Biochemist: The target is human cytotoxic T-lymphocyte protein 4: HHHHHHGSGSENLYFQSEAIQVTQPSVVLASSHGVASFPCEYSPSHNTDEVRVTVLRQTNDQMTEVCATTFTEKNTVGFLDYPFCSGTFNESRVNLTIQGLRAVDTGLYLCKVELMYPPPYFVGMGNGTQIYVID

The starting minibinder is: MTEVEKVVEFLLSMFEALEQGKVTLEEARRHIRDRLREFLANGGEPKTEEEKAIFERAYEILRSQ

Modelled complex:
């Protein structure tokens, strides 16, 4: 089994201790109103009480945070301090919505999931969703 | 479990995540800062000498920039 940290090769199935796998669709077309919605799912759930989800946009030379929130059993509606992001959490699944998108915002958006509490800490990153925005 | 005990448990897990390379220093600082800010704003404080030492290590991480 070939093990590579950073995930740069093909899927490395050798146990990276305490990792989670994050999945998201490969492609989403934003609506005519500049709205894109897609799920971000993680596995295993580890029965975590606090889940932090960060949406990142990857460009050629950097990765920029778009929005982030922490979900709990009591707070399943997130991103409340971000005018262009919203999302809801249920059973290891986050339904993300990004609005106000313009053609220049076409690009690759990654979902990062952190299982914050209780210990141990787990983290995973999706392969990205290509969002196409056509004005 | 008390609120202080939960924060201590969280801090210890962040120290471990840092040591294991699961989180960058800047990420850990953000998480620690957010948790401590919330705890202290709600009137929380460490009680035992062990808890105080763990909080001091967290403060050292926050100051390391």

Structural biologist: Every structure and outcome here is computed, not measured.

Biochemist: The first trial gives the binder alanine in place of Val8, which has no steady target contact, and glutamine in place of Lys22, a loop residue against the target's Tyr121. True or false: this costs predicted binding.

Structural biologist: False; predicted binding improves, and this becomes the current lead. Gln22 still rests on Tyr121 and adds a hydrogen bond to its backbone, while Ala8 stays off the target. That bond may help, but neither mutation is tested alone.

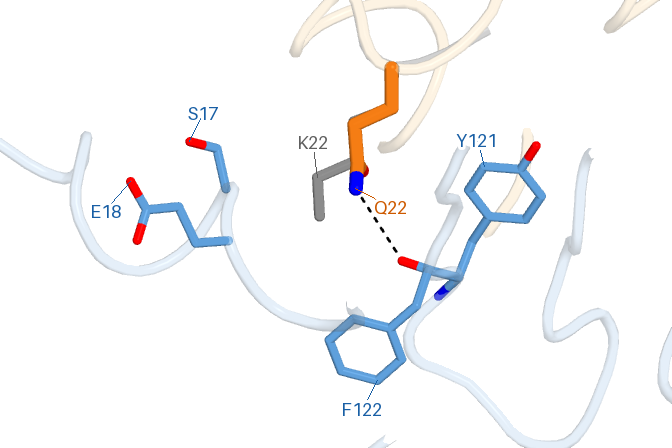
Glutamine (orange) in place of Lys22 (gray), with target residues in blue, including Tyr121 and Phe122. In every panel, a dashed line is a polar contact in that particular model; the discussion ignores those that don't recur across predictions.

Biochemist: In the binder's first helix, Phe10 lies against the target's Met116. Is methionine in place of Phe10 deleterious?

Structural biologist: Yes, it is predicted to be, so Phe10 stays. Met10 touches the target's Tyr117 instead. A rigid ring probably covers Met116 better than a flexible chain does.

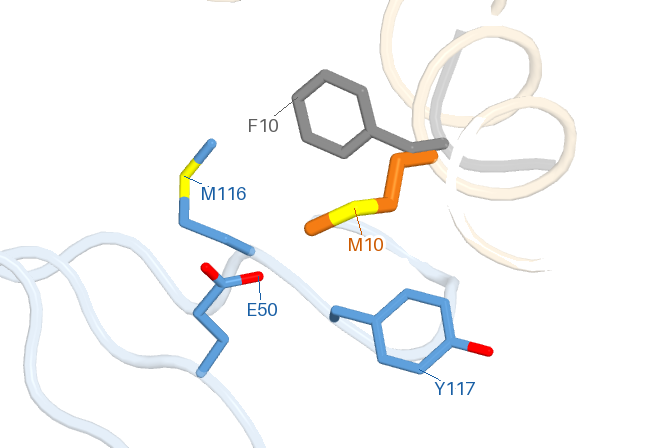
Methionine in place of Phe10, with target Glu50, Met116 and Tyr117.

Biochemist: Now isoleucine in place of Met14, which touches target Tyr121, and isoleucine in place of Arg35, which forms a salt bridge from the second helix to target Glu50. Claim: this binds about as well as the current lead.

Structural biologist: False; predicted binding is far worse, and the binder cannot be placed reliably. Isoleucine cannot pair with Glu50, and it may lack methionine's reach toward Tyr121. Either could be responsible.

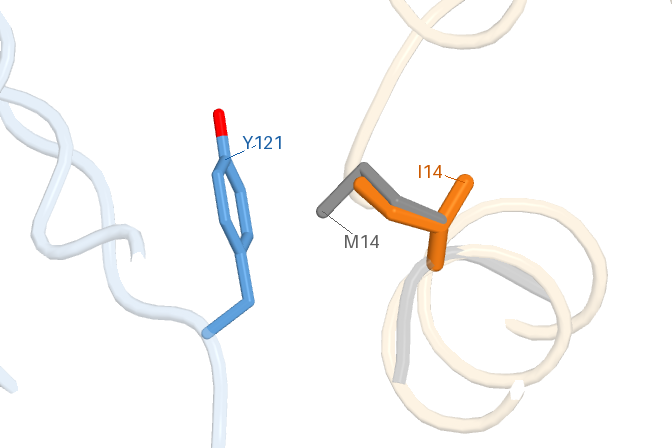
Isoleucine in place of Met14, overlaid on the earlier pose beside target Tyr121.

Biochemist: Quick check on leucine in place of Phe10, the partner of target Met116, with glutamate in place of Asp34, which has no steady partner: gain, loss or wash?

Structural biologist: A large predicted loss, despite new salt bridges from Glu34 to target Arg52 and from the binder's Lys6 to target Glu50. Like methionine, Leu10 trades Met116 for the target's Tyr117. That may be the cost, though Glu34 could contribute.

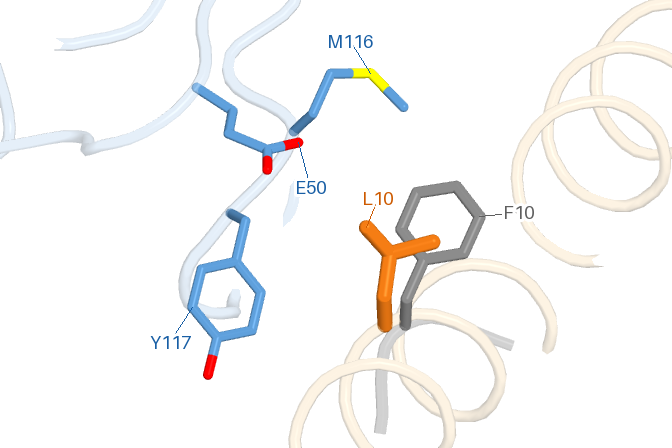
Leucine in place of Phe10, with target Glu50, Met116 and Tyr117.

Biochemist: His31, in the binder's second helix, hydrogen-bonds to target Glu114 and touches target Met116. Does tyrosine in place of His31 weaken binding?

Structural biologist: No, it strengthens predicted binding and joins the current lead. Tyr31 keeps both interactions and also presses against the target's Arg52 and Glu114. The larger ring probably covers these strands more fully while its hydroxyl supplies the hydrogen bond. Elsewhere, binder Phe10 picks up target Tyr117, and binder Glu27 comes near the similarly charged Glu114.

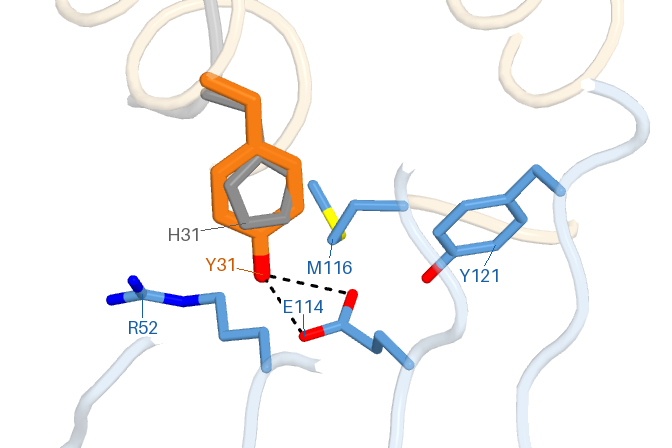
Tyrosine in place of His31, with target Arg52, Glu114, Met116 and Tyr121.

Biochemist: Take alanine in place of Val23, a loop residue touching target Tyr121, and arginine in place of Glu60, off the interface in the third helix. True or false: some binding is lost.

Structural biologist: True, as modelled, so neither is kept. Ala23 still reaches Tyr121, and Arg60 makes no lasting contact. The smaller alanine may bury less of the ring, although its effect is not isolated.

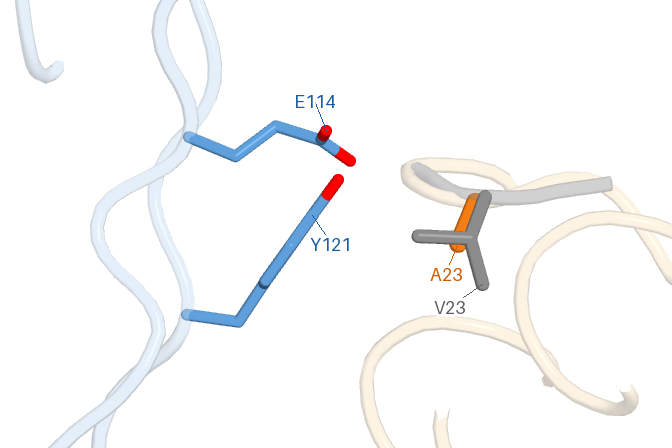
Alanine in place of Val23, with target Glu114 and Tyr121.

Biochemist: Next come tryptophan in place of Ser13, which sits against target Pro119, and aspartate in place of Tyr31, which covers target Arg52, Glu114 and Met116. Is that deleterious?

Structural biologist: Yes, severely so in the prediction, which finds no convincing bound arrangement. Tryptophan may crowd Pro119, while aspartate removes the ring and could repel Glu114.

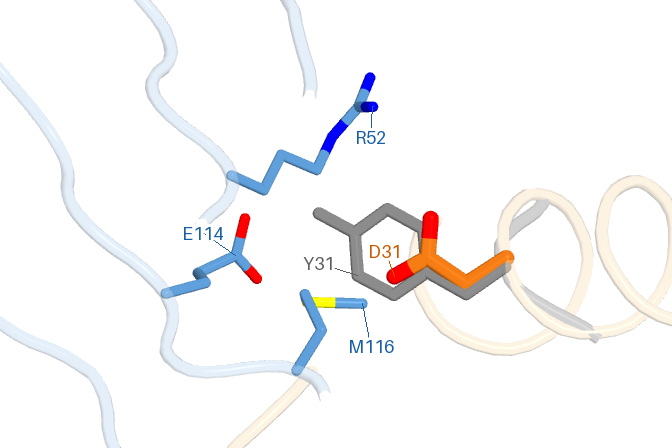
Aspartate in place of Tyr31, overlaid on the earlier pose with target Arg52, Glu114 and Met116.

Biochemist: This trial has threonine in place of Gln22, the hydrogen-bond partner of target Tyr121, and tryptophan in place of Glu27, which forms a salt bridge with target Lys112. Claim: binding about equals the current lead's.

Structural biologist: False; it is expected to bind far worse, and its position is uncertain. Threonine may be too short to reach the Tyr121 backbone, and tryptophan swaps a complementary charge for bulk. Their effects cannot be separated.

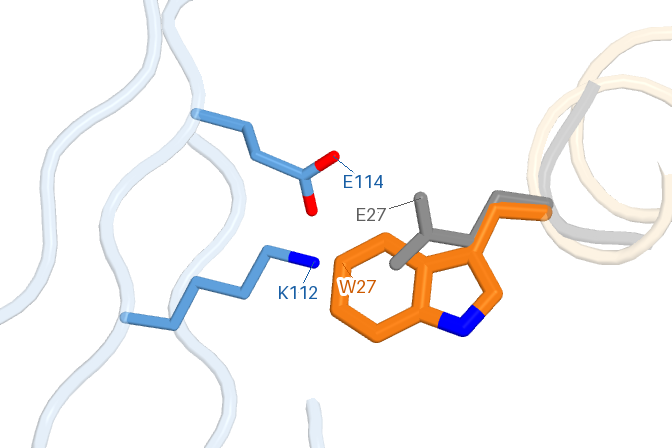
Tryptophan in place of Glu27, overlaid on the earlier pose with target Lys112 and Glu114.

Biochemist: What about tryptophan in place of Met1, which grazes target Tyr117, and lysine in place of Arg30, which pairs with target Glu65 near target Arg52? Gain, loss or wash?

Structural biologist: A large computed loss, and the binder shifts. Trp1 finds no stable partner, and Lys30 loses the salt bridge while staying near the positive Arg52. Repulsion without the compensating attraction is a plausible cause, though Trp1 may matter too.

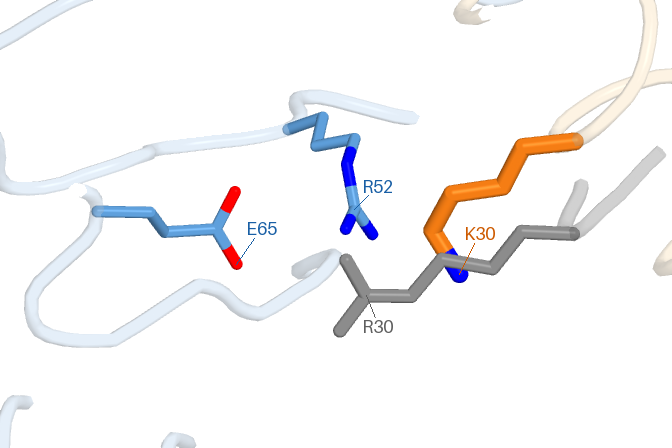
Lysine in place of Arg30, with target Arg52 and Glu65.

Biochemist: Back to the ring lying over the target's Arg52, Glu114 and Met116. Does glutamate in place of Tyr31, alone, weaken binding?

Structural biologist: Yes, predicted binding falls sharply, leaving no trustworthy placement. As with aspartate, the likely trouble is lost ring packing plus a negative charge facing Glu114. Here the one mutation is enough.

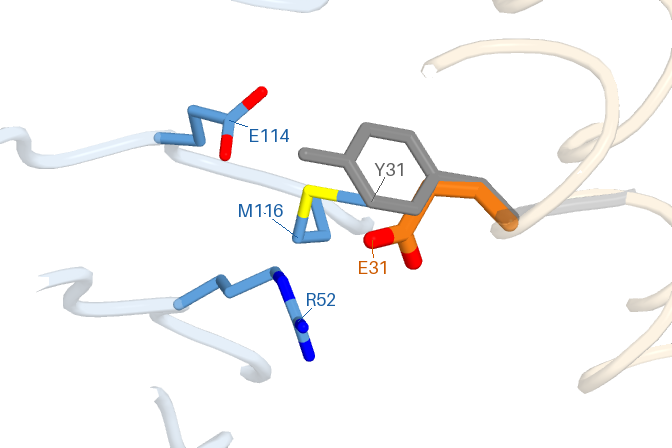
Glutamate in place of Tyr31, overlaid on the earlier pose with target Arg52, Glu114 and Met116.

Biochemist: Consider leucine in place of Ala17, which meets target Tyr121 from the first helix, and tyrosine in place of Arg30, the partner of target Glu65. True or false: this costs binding.

Structural biologist: True; the predicted cost is large, and no dependable complex emerges. Leucine may be too big beside Tyr121, and tyrosine cannot form the salt bridge, so there are two suspects.

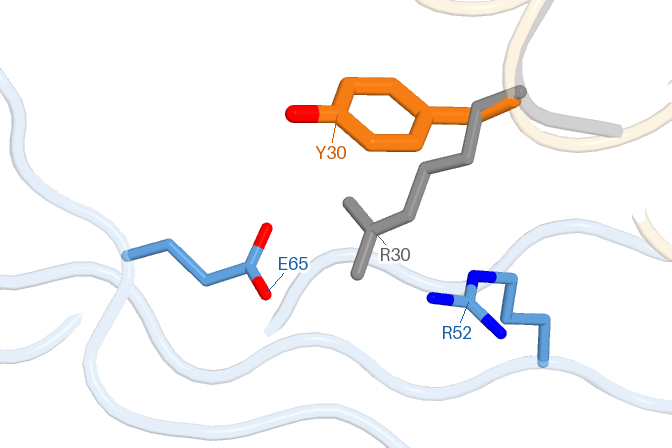
Tyrosine in place of Arg30, overlaid on the earlier pose with target Arg52 and Glu65.

Biochemist: Now tyrosine in place of Phe10, which touches target Met116 and Tyr117, with alanine in place of Ser13, against target Pro119. Are they deleterious?

Structural biologist: Yes, strongly, by prediction. The placement is too uncertain for contacts to explain why. Burying tyrosine's hydroxyl might be costly, or serine's hydroxyl might be missed.

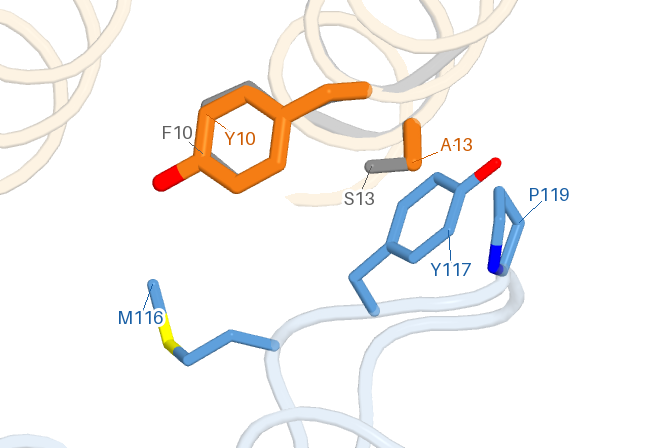
Tyrosine in place of Phe10 and alanine in place of Ser13, overlaid on the earlier pose with target Met116, Tyr117 and Pro119.

Biochemist: Gln20, in the binder's first helix, has no lasting target contact. Claim: with asparagine in place of Gln20, binding is about equal.

Structural biologist: True, about equal as computed, and the current lead stands. Asn20 also makes no steady contact, so shortening this amide probably matters little.

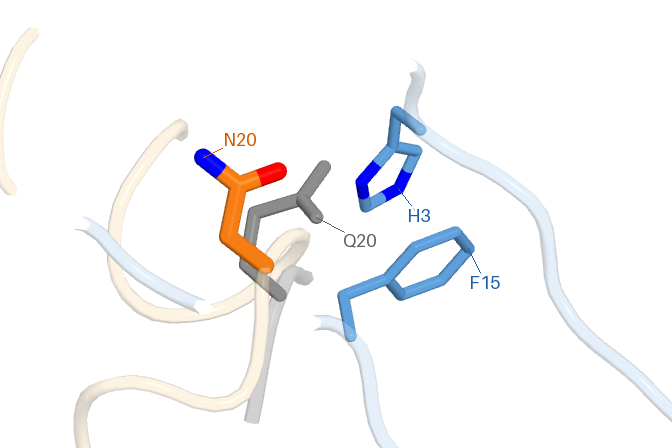
Asparagine in place of Gln20, with His3 and Phe15 of the target chain.

Biochemist: The binder's Glu9 hydrogen-bonds to target Tyr117 and lies against it and Pro119, while binder Arg35 pairs with target Glu50. Does leucine in place of Glu9, with valine in place of Arg35, weaken binding?

Structural biologist: Yes, predicted binding is far weaker, with no clear docking position. Neither hydrocarbon side chain can make the polar interaction it replaces, and either loss could explain the result.

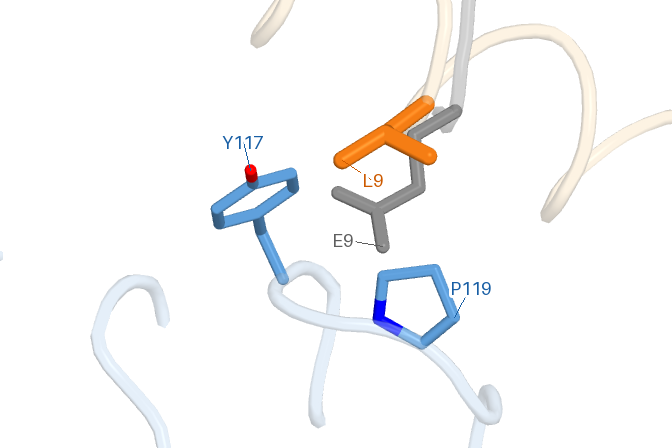
Leucine in place of Glu9, with target Tyr117 and Pro119.

Biochemist: Lysine in place of Glu26 reverses a second-helix charge that has no steady target partner. True or false: binding suffers.

Structural biologist: False; predicted binding is retained, though the current lead keeps Glu26. Lys26 does not engage the target either, which probably explains the tolerance.

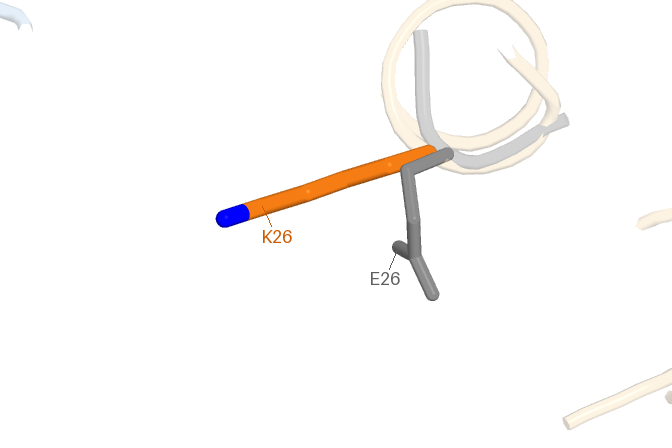
Lysine in place of Glu26, with no target residue near enough to draw.

Biochemist: Is proline in place of Ala17, which rests against target Tyr121, deleterious?

Structural biologist: Yes, in the prediction, so alanine stays. Pro17 still touches Tyr121, but the binder's Val23 no longer does. Proline lacks the backbone hydrogen a helix uses for bonding, and may distort the helix and the adjoining loop.

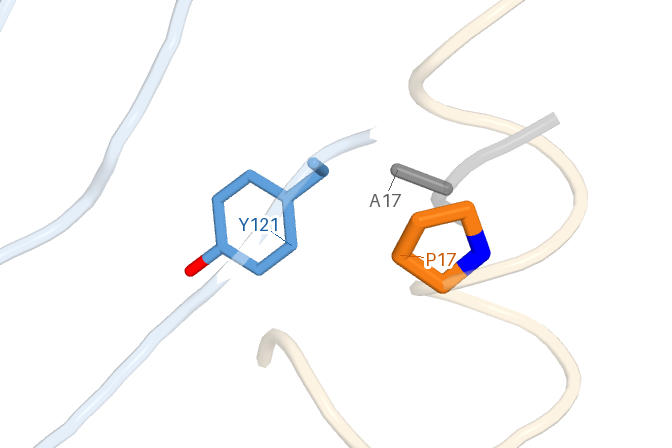
Proline in place of Ala17, with target Tyr121.

Biochemist: Next are isoleucine in place of Val23, against target Tyr121, and glutamine in place of Arg29, off the interface in the second helix. Claim: this and the current lead bind about equally.

Structural biologist: False; it is predicted to bind better, and both mutations enter the current lead. Ile23 keeps the Tyr121 contact, Gln29 stays off the target, and binder Met14 now also reaches target Met116. Fuller hydrophobic packing would fit the earlier loss with Ala23, but both trials carry a second mutation.

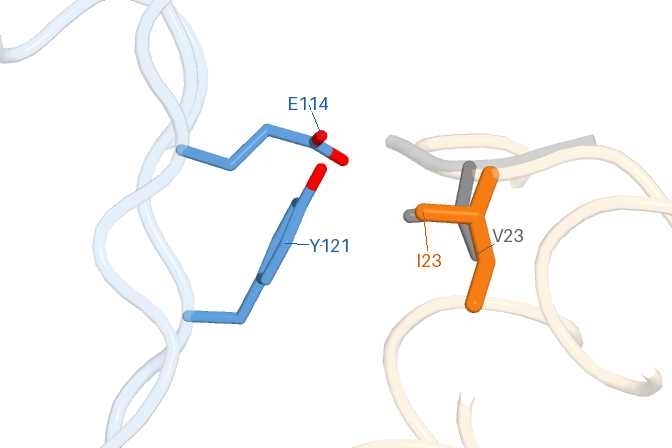
Isoleucine in place of Val23, with target Glu114 and Tyr121.

Biochemist: Quick check on methionine in place of Gln22, which now touches target Tyr121 without the hydrogen bond, and leucine in place of Arg35, the partner of target Glu50. Gain, loss or wash?

Structural biologist: A large predicted loss, with the binder displaced. Leu35 has no steady partner, and Met22 moves to target Val123 and Gly124. Binder Lys6 and Glu9 leave target Tyr117, Glu9 meets target Pro120, and binder Phe10 and Ser13 meet Tyr121. Every trial removing Arg35 fares far worse, suggesting its salt bridge is an anchor, though it is never changed alone.

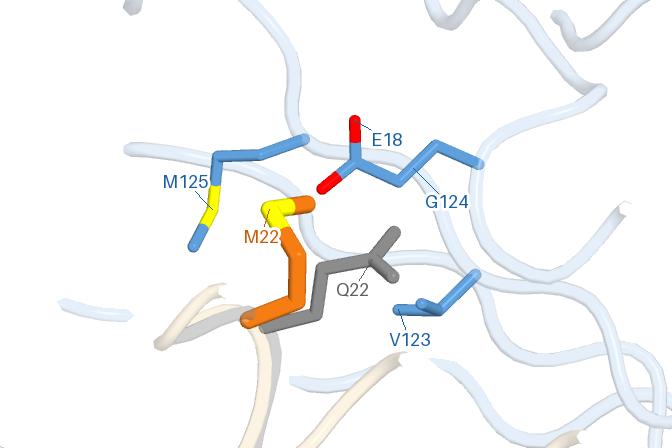
Methionine in place of Gln22, with the old binder overlaid on the new pose near target Val123, Gly124 and Met125.

Biochemist: Take asparagine in place of Gln20 again, with proline in place of Glu49 in the third helix. Neither original holds a target contact. Does this weaken binding?

Structural biologist: No, predicted binding looks unaffected, and the current lead is unchanged. Neither new residue engages the target. Proline is probably tolerated here because this helix lies outside the interface.

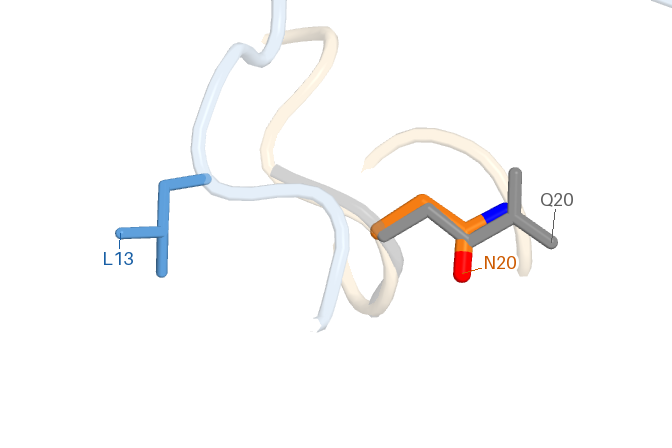
Asparagine in place of Gln20, with Leu13 of the target chain.

Biochemist: Which design is best overall?

Structural biologist: The one carrying Ala8, Gln22, Ile23, Gln29 and Tyr31. Its interface is modelled with confidence, and it is predicted to bind far better than the start. Its sequence is: MTEVEKVAEFLLSMFEALEQGQITLEEAQRYIRDRLREFLANGGEPKTEEEKAIFERAYEILRSQ

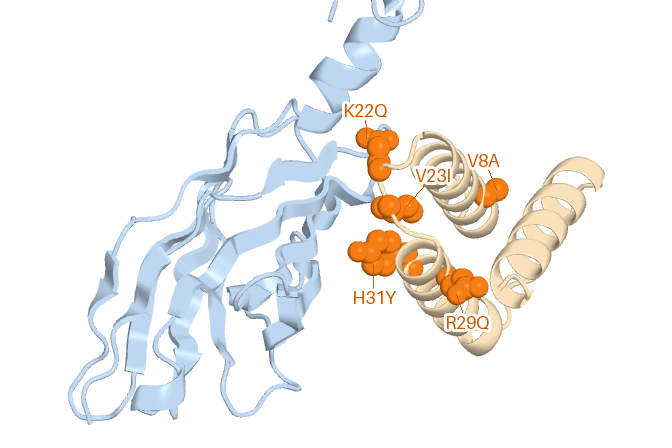
The final complex, with the target pale blue, the binder pale orange and side chains that differ from the start as orange spheres.

Biochemist: So what does this target want from a binder?

Structural biologist: The predictions favor two rings over the target's Met116: Phe10, which also meets target Tyr117, and Tyr31, which hydrogen-bonds to target Glu114. Single mutations support both. They also favor surrounding target Tyr121 with hydrophobic Met14 and Ile23, a small Ala17 and Gln22, while binder Lys6, Glu9 and a compact Ser13 line the target's Tyr117 and Pro119.

Around that core, they favor matched charges: binder Glu27, Arg30 and Arg35 facing target Lys112, Glu65 and Glu50, respectively, although that evidence comes from paired mutations. On the binder, they argue against an acid at 31, an aliphatic chain at 10, proline at 17 and, less certainly, hydrophobic replacements for the salt bridges or even lysine at 30. Positions 20, 26 and 49 tolerate the changes tried, with no predicted gain.